A tryptophan on an N-terminal helix of the target, a YbaB/EbfC DNA-binding family protein from Micromonosporaceae, was the landmark of this binding site. The binder was a 63-residue minibinder made of two helices joined by a short loop. All structures and binding effects described here were predicted by computation, and none was measured in a laboratory.

Target sequence: MAEFPMGEFGASTEQFVASWTAGISEHAAKTQALSDRVASMSATADGAQGAVRVTVASTGAMTDLRLDDRVLHWRADEIAATVLAVMRQAQGRLAAQVAEVAAETVGADSETARAVVGSYATRFPEVPEQDDPGYGGWGGRGR

Starting binder sequence: SKEIERVMKNVRPELEAVIKAHVKSLKKNLSGGLGDLFVEVNYNYAKDDMDESIKGIEKYLKQ

Predicted starting complex, target first:
Amino acid sequence: MAEFPMGEFGASTEQFVASWTAGISEHAAKTQALSDRVASMSATADGAQGAVRVTVASTGAMTDLRLDDRVLHWRADEIAATVLAVMRQAQGRLAAQVAEVAAETVGADSETARAVVGSYATRFPEVPEQDDPGYGGWGGRGR
Amino acid sequence: SKEIERVMKNVRPELEAVIKAHVKSLKKNLSGGLGDLFVEVNYNYAKDDMDESIKGIEKYLKQ
Repeated sequence: MAEFPMGEFGASTEQFVASWTAGISEHAAKTQALSDRVASMSATADGAQGAVRVTVASTGAMTDLRLDDRVLHWRADEIAATVLAVMRQAQGRLAAQVAEVAAETVGADSETARAVVGSYATRFPEVPEQDDPGYGGWGGRGR
Repeated sequence: SKEIERVMKNVRPELEAVIKAHVKSLKKNLSGGLGDLFVEVNYNYAKDDMDESIKGIEKYLKQ
């Protein structure tokens, strides 16, 4: 944000527009840099002490699912519930990574950072701790 | 008042043209609507900064 210069009105107007344009160009470059960094992001989360691992892309889409052979002892609904919980955890980590990168790129206090961070928080709300469905076999607090 | 009219008539269109050019150049390499997010964020930033700058000019010229 630039103050309007006093005095030399014709030259001051041209100087103001040029200065404003430079600032907007700098912000556009930072916004593009943020977009590029986010596009290359992924996030990974583990659940069930490493028995389930999920990786999500910058869009939140699952791109990898790893299951340890330990899950072969589970009920199918326990596997499914754990995978979904770990996926949501990975998505929450993605949102946190976006917040960190936005702070580095355009500044944590910028309206741009708040809007991007807010959009991701809306898409991927914080989730409770994994491994909390209450089953005796897998559920309950294991710990 | 004539000075304010001249500033508003000349400055705002130039700033709007700059905003339009930068939004157009910020084309997407993201899928799933994320490209639109960054276009919107850049537009809102520039528009808000333009509106604040125009308010500042008006306030200064009315002193």

In the starting model, both binder helices met that tryptophan, Trp20, and ran along the target surface from Phe9 to Ala39. The binder's second helix also reached a separate stretch of the target, from Glu111 to Arg123. Each round mutated the running best and was compared with it.

## Round 1: Ser53 to Leu

Ser53, on the binder's second helix, only grazed target Phe16 and Trp20. Its mutation to Leu was computed to be unfavorable and was dropped. The variant could not be placed reliably on the target, so there were no contacts to explain why a hydrophobic side chain fared poorly beside these aromatic rings.

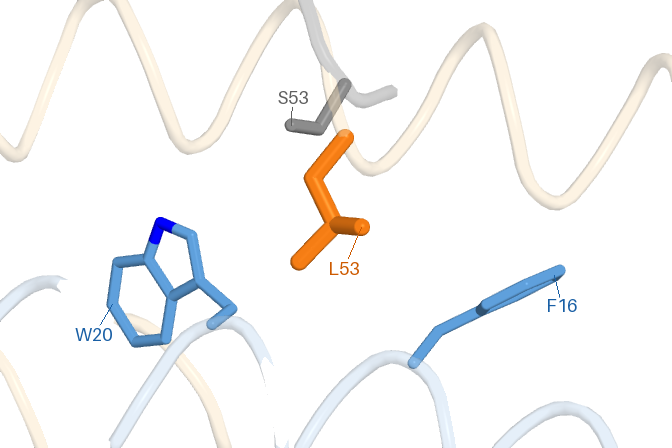
Binder Ser53 to Leu beside target Phe16 and Trp20, with the old side chain in gray, the new one in orange and target residues in blue. Each close-up shows one of several predicted models, with close polar atoms joined by dashes; the text counts only contacts that most of the models share.

## Round 2: Leu37 to Thr and Asp48 to Arg

Binder Leu37, which lay against target Ser119 and Tyr120, became Thr, while Asp48, close to the like charge of target Glu111, became Arg. The pair ranked worse than the start and gave no dependable model of the complex. The short, polar, β-branched Thr may have cost packing and helix stability, but this round could not separate the two mutations.

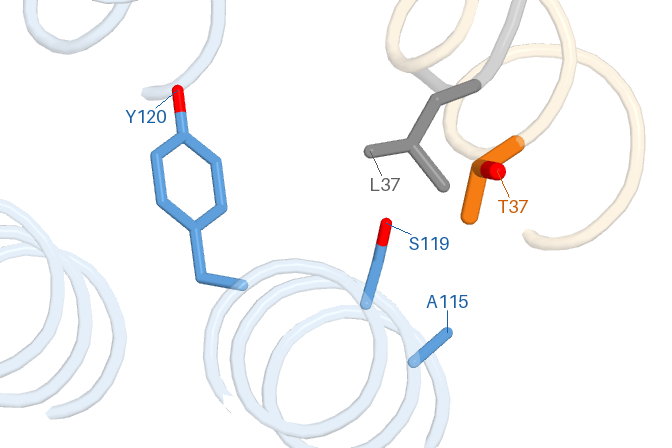
Binder Leu37 to Thr, with target Ala115, Ser119 and Tyr120.

## Round 3: Asp49 to Trp

Binder Asp49 formed a hydrogen bond with target Trp20. When it was mutated to Trp, computed binding went down, and the binder's position became uncertain. A carboxylate can accept a hydrogen bond from the indole NH, and a second indole probably gave up that pairing while adding bulk.

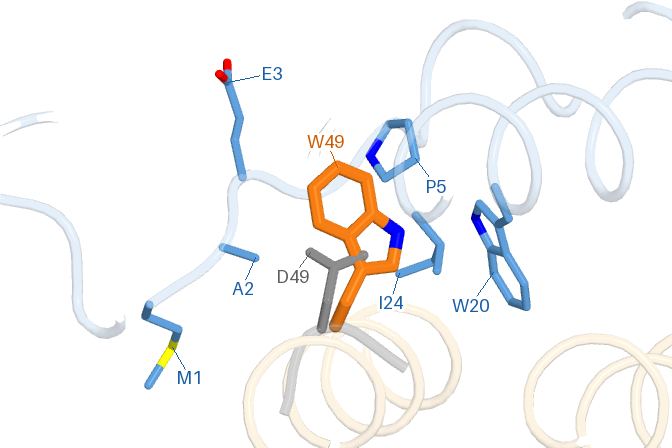
Binder Asp49 to Trp, with target Trp20, Ile24 and nearby N-terminal residues.

## Round 4: Leu15 to Val and Ile57 to Met

On the binder's first helix, Val replaced Leu15, which touched target Val17 and Trp20. On the second, Met replaced Ile57, which touched target Phe4 and Phe16. The variant ranked far worse, and no trustworthy bound arrangement emerged. Val is shorter than Leu and less suited to a helix, so it may have covered Trp20 poorly, although Met could have shared the blame.

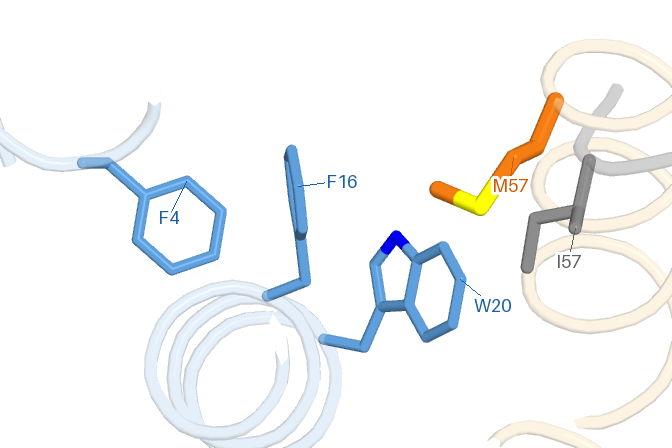
Binder Ile57 to Met, with target Phe4, Phe16 and Trp20.

## Round 5: Asn42 to Gly and Glu52 to Val

Binder Asn42, resting on target Ala28, was mutated to Gly, and Glu52, which had no consistent target contact, to Val. Together they were computed to be unfavorable. With the bound geometry unresolved, one plausible reading was a less stable second helix, since both new residues are poor helix formers. Gly also left no side chain to meet Ala28.

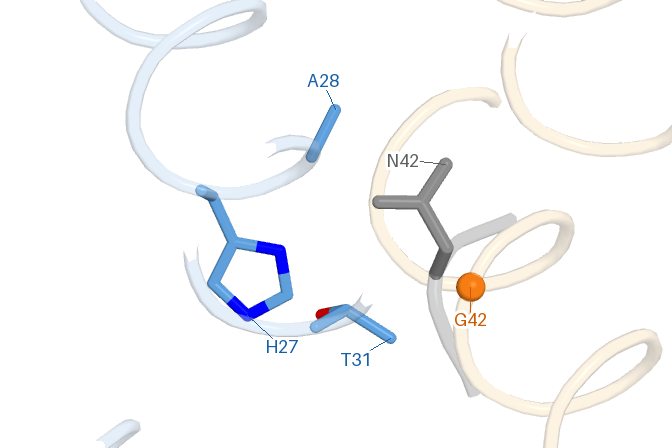
Binder Asn42 to Gly, with target His27, Ala28 and Thr31.

## Round 6: Lys27 to His

Binder Lys27, late in the first helix, made only glancing contact with target Gln32. Computed binding went down when it became His. The new complex could not be modelled with confidence, and so marginal an original contact did not explain the loss.

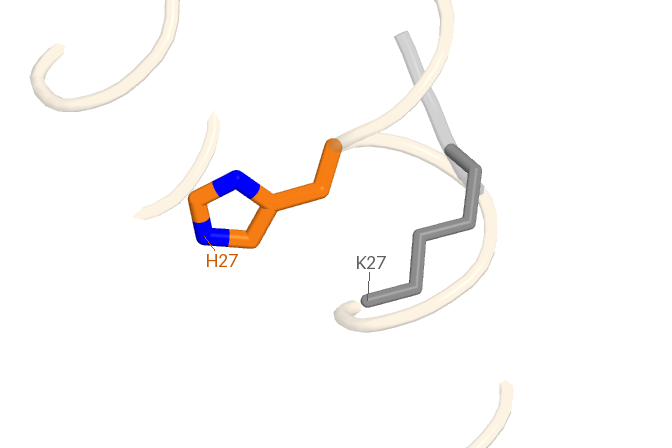
Binder Lys27 to His, with no target residue near enough to be drawn.

## Round 7: Met50 to Trp

Binder Met50, which sat against target Trp20, was mutated to Trp. This was computed to be strongly unfavorable, and the starting design remained the running best. The variant had no well-defined placement on the target. Flexible Met can mold itself to an indole ring, whereas a large, rigid Trp probably could not fit the same space.

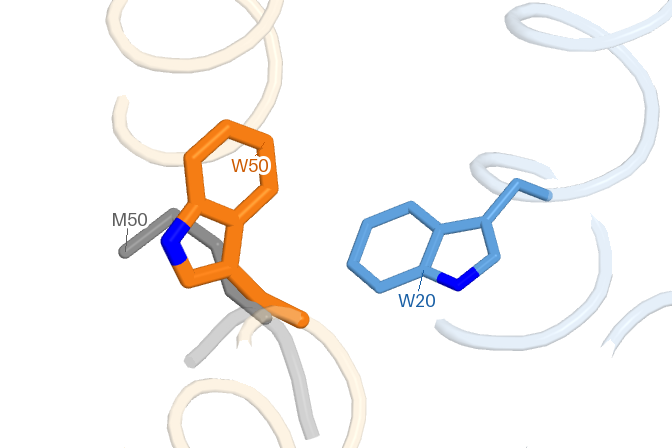
Binder Met50 to Trp, with target Trp20.

## Round 8: Glu14 to Arg

Binder Glu14, on the first helix, leaned on target Val17. With Arg in its place, the design ranked better and became the running best. Arg14 kept the Val17 contact and formed a salt bridge with the target's own Glu14, while binder His22 lost touch with target Ile24. The gain likely came from presenting a long, positive side chain to an acidic neighbor.

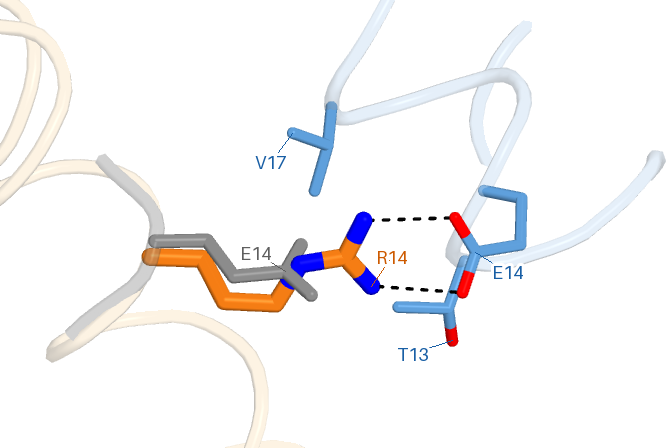
Binder Glu14 to Arg, with target Thr13, Glu14 and Val17.

## Round 9: Ser53 to Gln

Binder Ser53, still at the fringe of target Phe16 and Trp20, was mutated to Gln. Computed binding was essentially unchanged, so Ser stayed. Gln53 packed against both rings, and target Ile24 regained its contact with binder His22 but lost one with binder Asp49. Filling this space apparently offered little, since neither Gln nor the earlier Leu had helped.

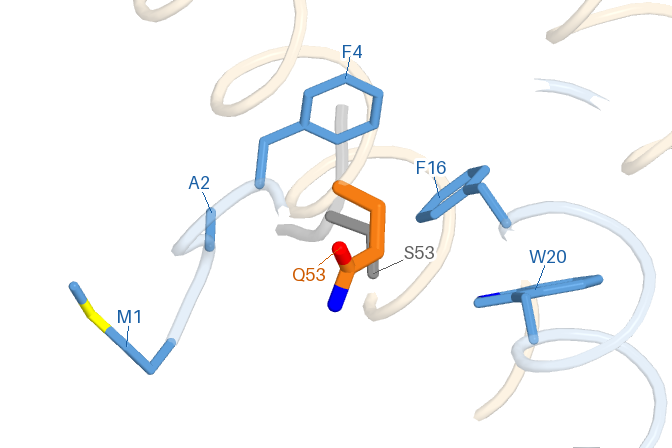
Binder Ser53 to Gln, with target Phe4, Phe16 and Trp20 among the residues drawn.

## Round 10: Asn42 to Phe

In the running best, binder Asn42 hydrogen-bonded to target His27 and touched Ala28. On its mutation to Phe, computed binding went up sharply, and the mutation was carried forward with Arg14.

The new ring lay across target Ile24, His27 and Ala28, while binder Ala46 and Asp49 lost their contacts with Ile24. The small Ala28 side chain probably left a shallow hollow that Phe could fill, burying enough nonpolar surface to outweigh the lost hydrogen bond. That reading also fit the poor showing of the variant with Gly here.

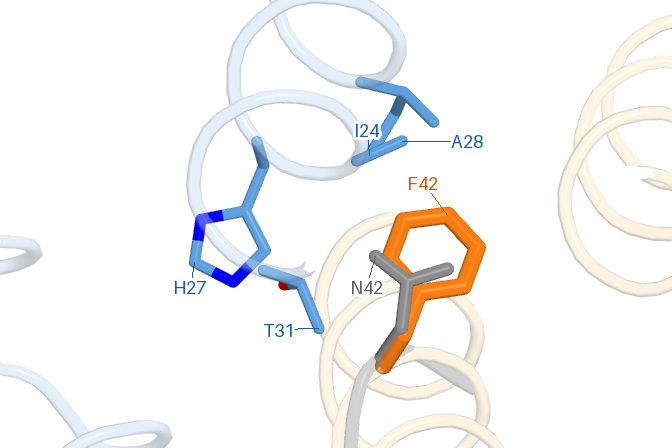
Binder Asn42 to Phe, with target Ile24, His27, Ala28 and Thr31.

## Round 11: Leu37 to Pro and Phe38 to Asp

Binder Leu37, against target Ser119 and Tyr120, became Pro. Its neighbor Phe38, nestled among target Thr31, Leu34, Ser35, Val38 and Val116, became Asp. The variant ranked far worse and was discarded, with no credible binding mode predicted. Pro tends to disrupt a helix, and Asp would bring a charge into a largely nonpolar patch, so either or both could have been responsible.

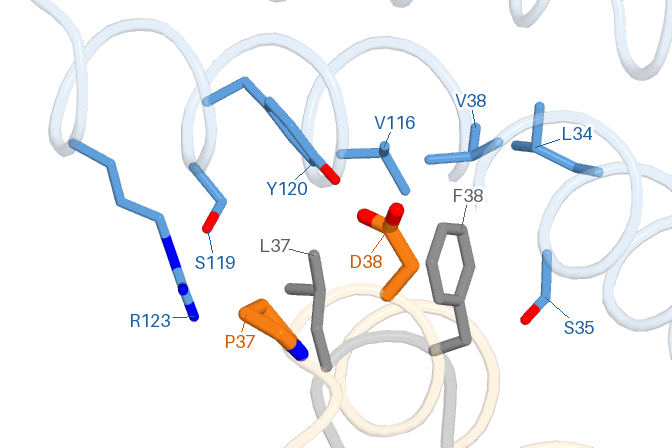
Binder Leu37 to Pro and Phe38 to Asp, overlaid on the earlier design's pose, with target residues including Leu34, Val38, Val116 and Tyr120.

## Round 12: Asp48 to Arg

Binder Asp48, near the negative charge of target Glu111, was mutated to Arg, this time alone. The mutation was computed to be neutral and was not kept. Arg48 did form a salt bridge with Glu111, but exposure to water may have made that pairing worth little. In hindsight, this pointed toward Thr37 as the liability in round 2, although the background had since changed.

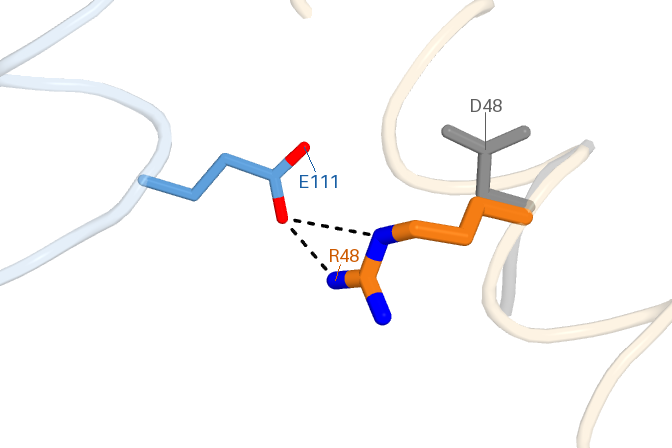
Binder Asp48 to Arg, with target Glu111.

## Round 13: Leu15 to Tyr and Ile57 to Val

Tyr replaced binder Leu15, which now touched target Phe16, Val17 and Trp20, and Val replaced binder Ile57, which touched target Phe4 and Phe16. The pair ranked about level with the running best, which was retained.

Tyr15 held on to Val17 and Trp20, and Val57 to Phe16. Binder Ser53 shifted from Phe16 to Trp20, and binder Tyr60 picked up Phe16. Alongside round 4, this suggested that position 15 tolerated a larger side chain more readily than a smaller one, though position 57 also differed between those variants.

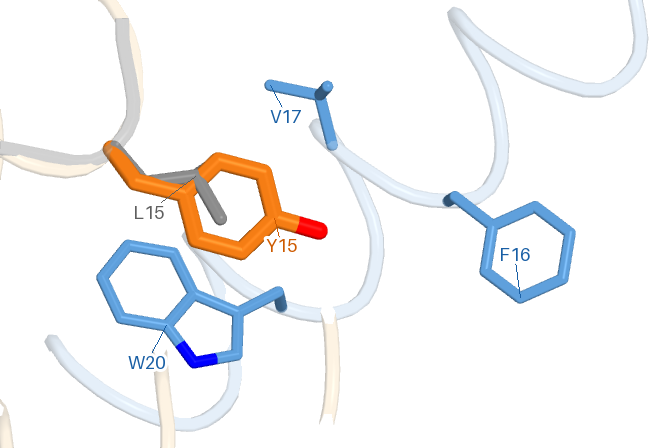
Binder Leu15 to Tyr, with target Phe16, Val17 and Trp20.

## Round 14: Arg14 to Lys

Binder Arg14, salt-bridged to target Glu14 and resting on Val17, was mutated to Lys. Computed binding held steady, and Arg stayed in place. Lys14 kept the Val17 contact without showing the salt bridge. The benefit in round 8 therefore probably owed more to swapping a negative charge for a positive one than to a specific bridge.

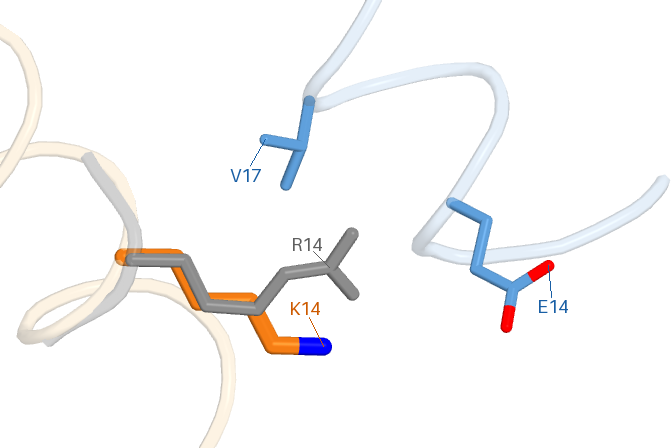
Binder Arg14 to Lys, with target Glu14 and Val17.

## Round 15: Phe38 to Leu and Asp48 to Arg

Binder Phe38, in the patch formed by target Thr31, Leu34, Ser35, Val38 and Val116, became Leu, and binder Asp48, beside target Glu111, became Arg. The combination was computed to be favorable, and both mutations entered the running best.

Leu38 touched Thr31, Ser35 and Val116, and Arg48 paired with Glu111. Binder Glu3, Val11 and Leu26 gained contacts with target Phe9, Val17 and Thr31, respectively. Meanwhile, binder Leu34 left target Thr59 and Tyr120, and binder Leu37 left Ser119. Because Arg48 alone had been neutral on the same background, Leu38 appeared to make the difference, by itself or in concert with Arg48. A smaller but still nonpolar side chain may have let the helices settle more comfortably.

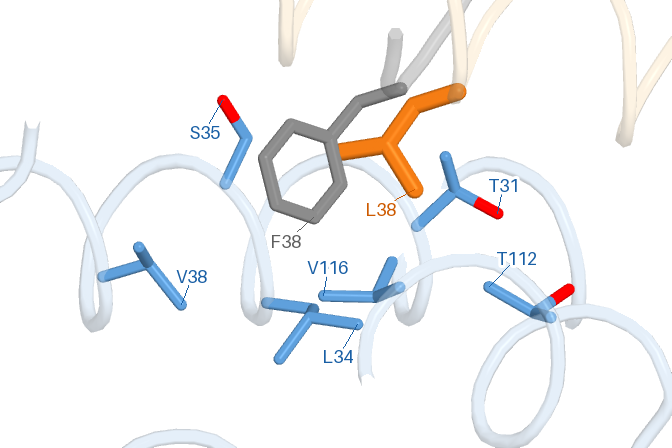
Binder Phe38 to Leu, with target Thr31, Leu34, Ser35, Val38, Thr112 and Val116.

## Round 16: Glu3 to Leu and Ile57 to Arg

Binder Glu3, against target Phe9, was mutated to Leu, and binder Ile57, against target Phe16, to Arg. The variant ranked about the same, and neither mutation was adopted. Leu3 reached target Phe4 as well as Phe9. Arg57 stayed on Phe16 and hydrogen-bonded to the side chain and backbone of target Ser12, while binder Leu15 lost Phe16. The added contacts may have been too peripheral to matter, or gains and losses may have canceled.

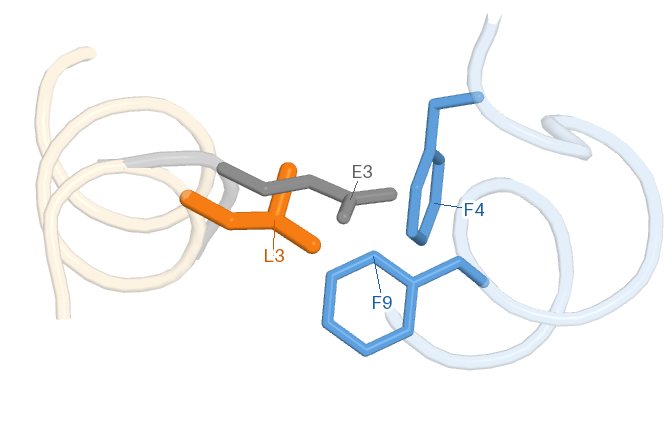
Binder Glu3 to Leu, with target Phe4 and Phe9.

## Round 17: Leu30 to Asn

Leu30, in the binder's loop, lay against target Gln32 and Ser35. Its mutation to Asn left computed binding about where it was, and Leu was kept. Asn30 hydrogen-bonded to the same polar residues, apparently an even trade for the packing it gave up.

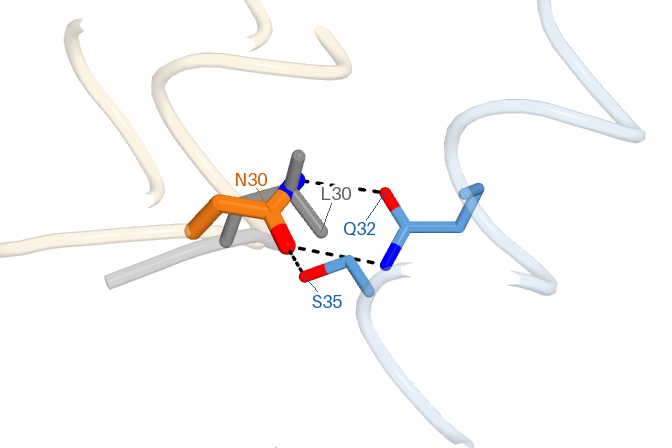
Binder Leu30 to Asn, with target Gln32 and Ser35.

## The final design and the target's preferences

The best design overall came from round 15 and carried Glu14 to Arg, Phe38 to Leu, Asn42 to Phe and Asp48 to Arg. It ranked far better than the start, and its interface was predicted with confidence.

Final binder sequence: SKEIERVMKNVRPRLEAVIKAHVKSLKKNLSGGLGDLLVEVFYNYAKRDMDESIKGIEKYLKQ

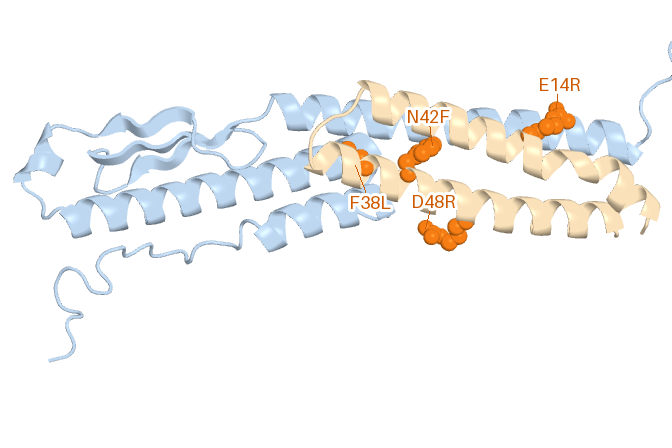
The whole final complex, with the target in pale blue, the binder in pale orange and side chains that differ from the start as orange spheres.

The predictions favored a well-fitted nonpolar face along the target's helical surface. Binder Leu15, Val18, Ile19 and Met50 surrounded target Trp20, with Asp49 supplying a hydrogen bond. The largest computed gain came from an aromatic ring at binder position 42, over target Ile24, His27 and Ala28. Leu was preferred to Phe at binder position 38, at least alongside Arg48, and either Arg or Lys suited position 14, opposite target Glu14.

Binder positions 3, 30, 48 and 57 accepted quite different side chains, alone or in pairs, but new hydrogen bonds or salt bridges there were not enough to raise the ranking. The predictions argued against Trp at binder positions 49 and 50, Leu at 53 and His at 27. Less certainly, because the evidence came from paired mutations, they also favored avoiding a shorter side chain at 15, a negative charge at 38, and poor helix formers at 37 and 42.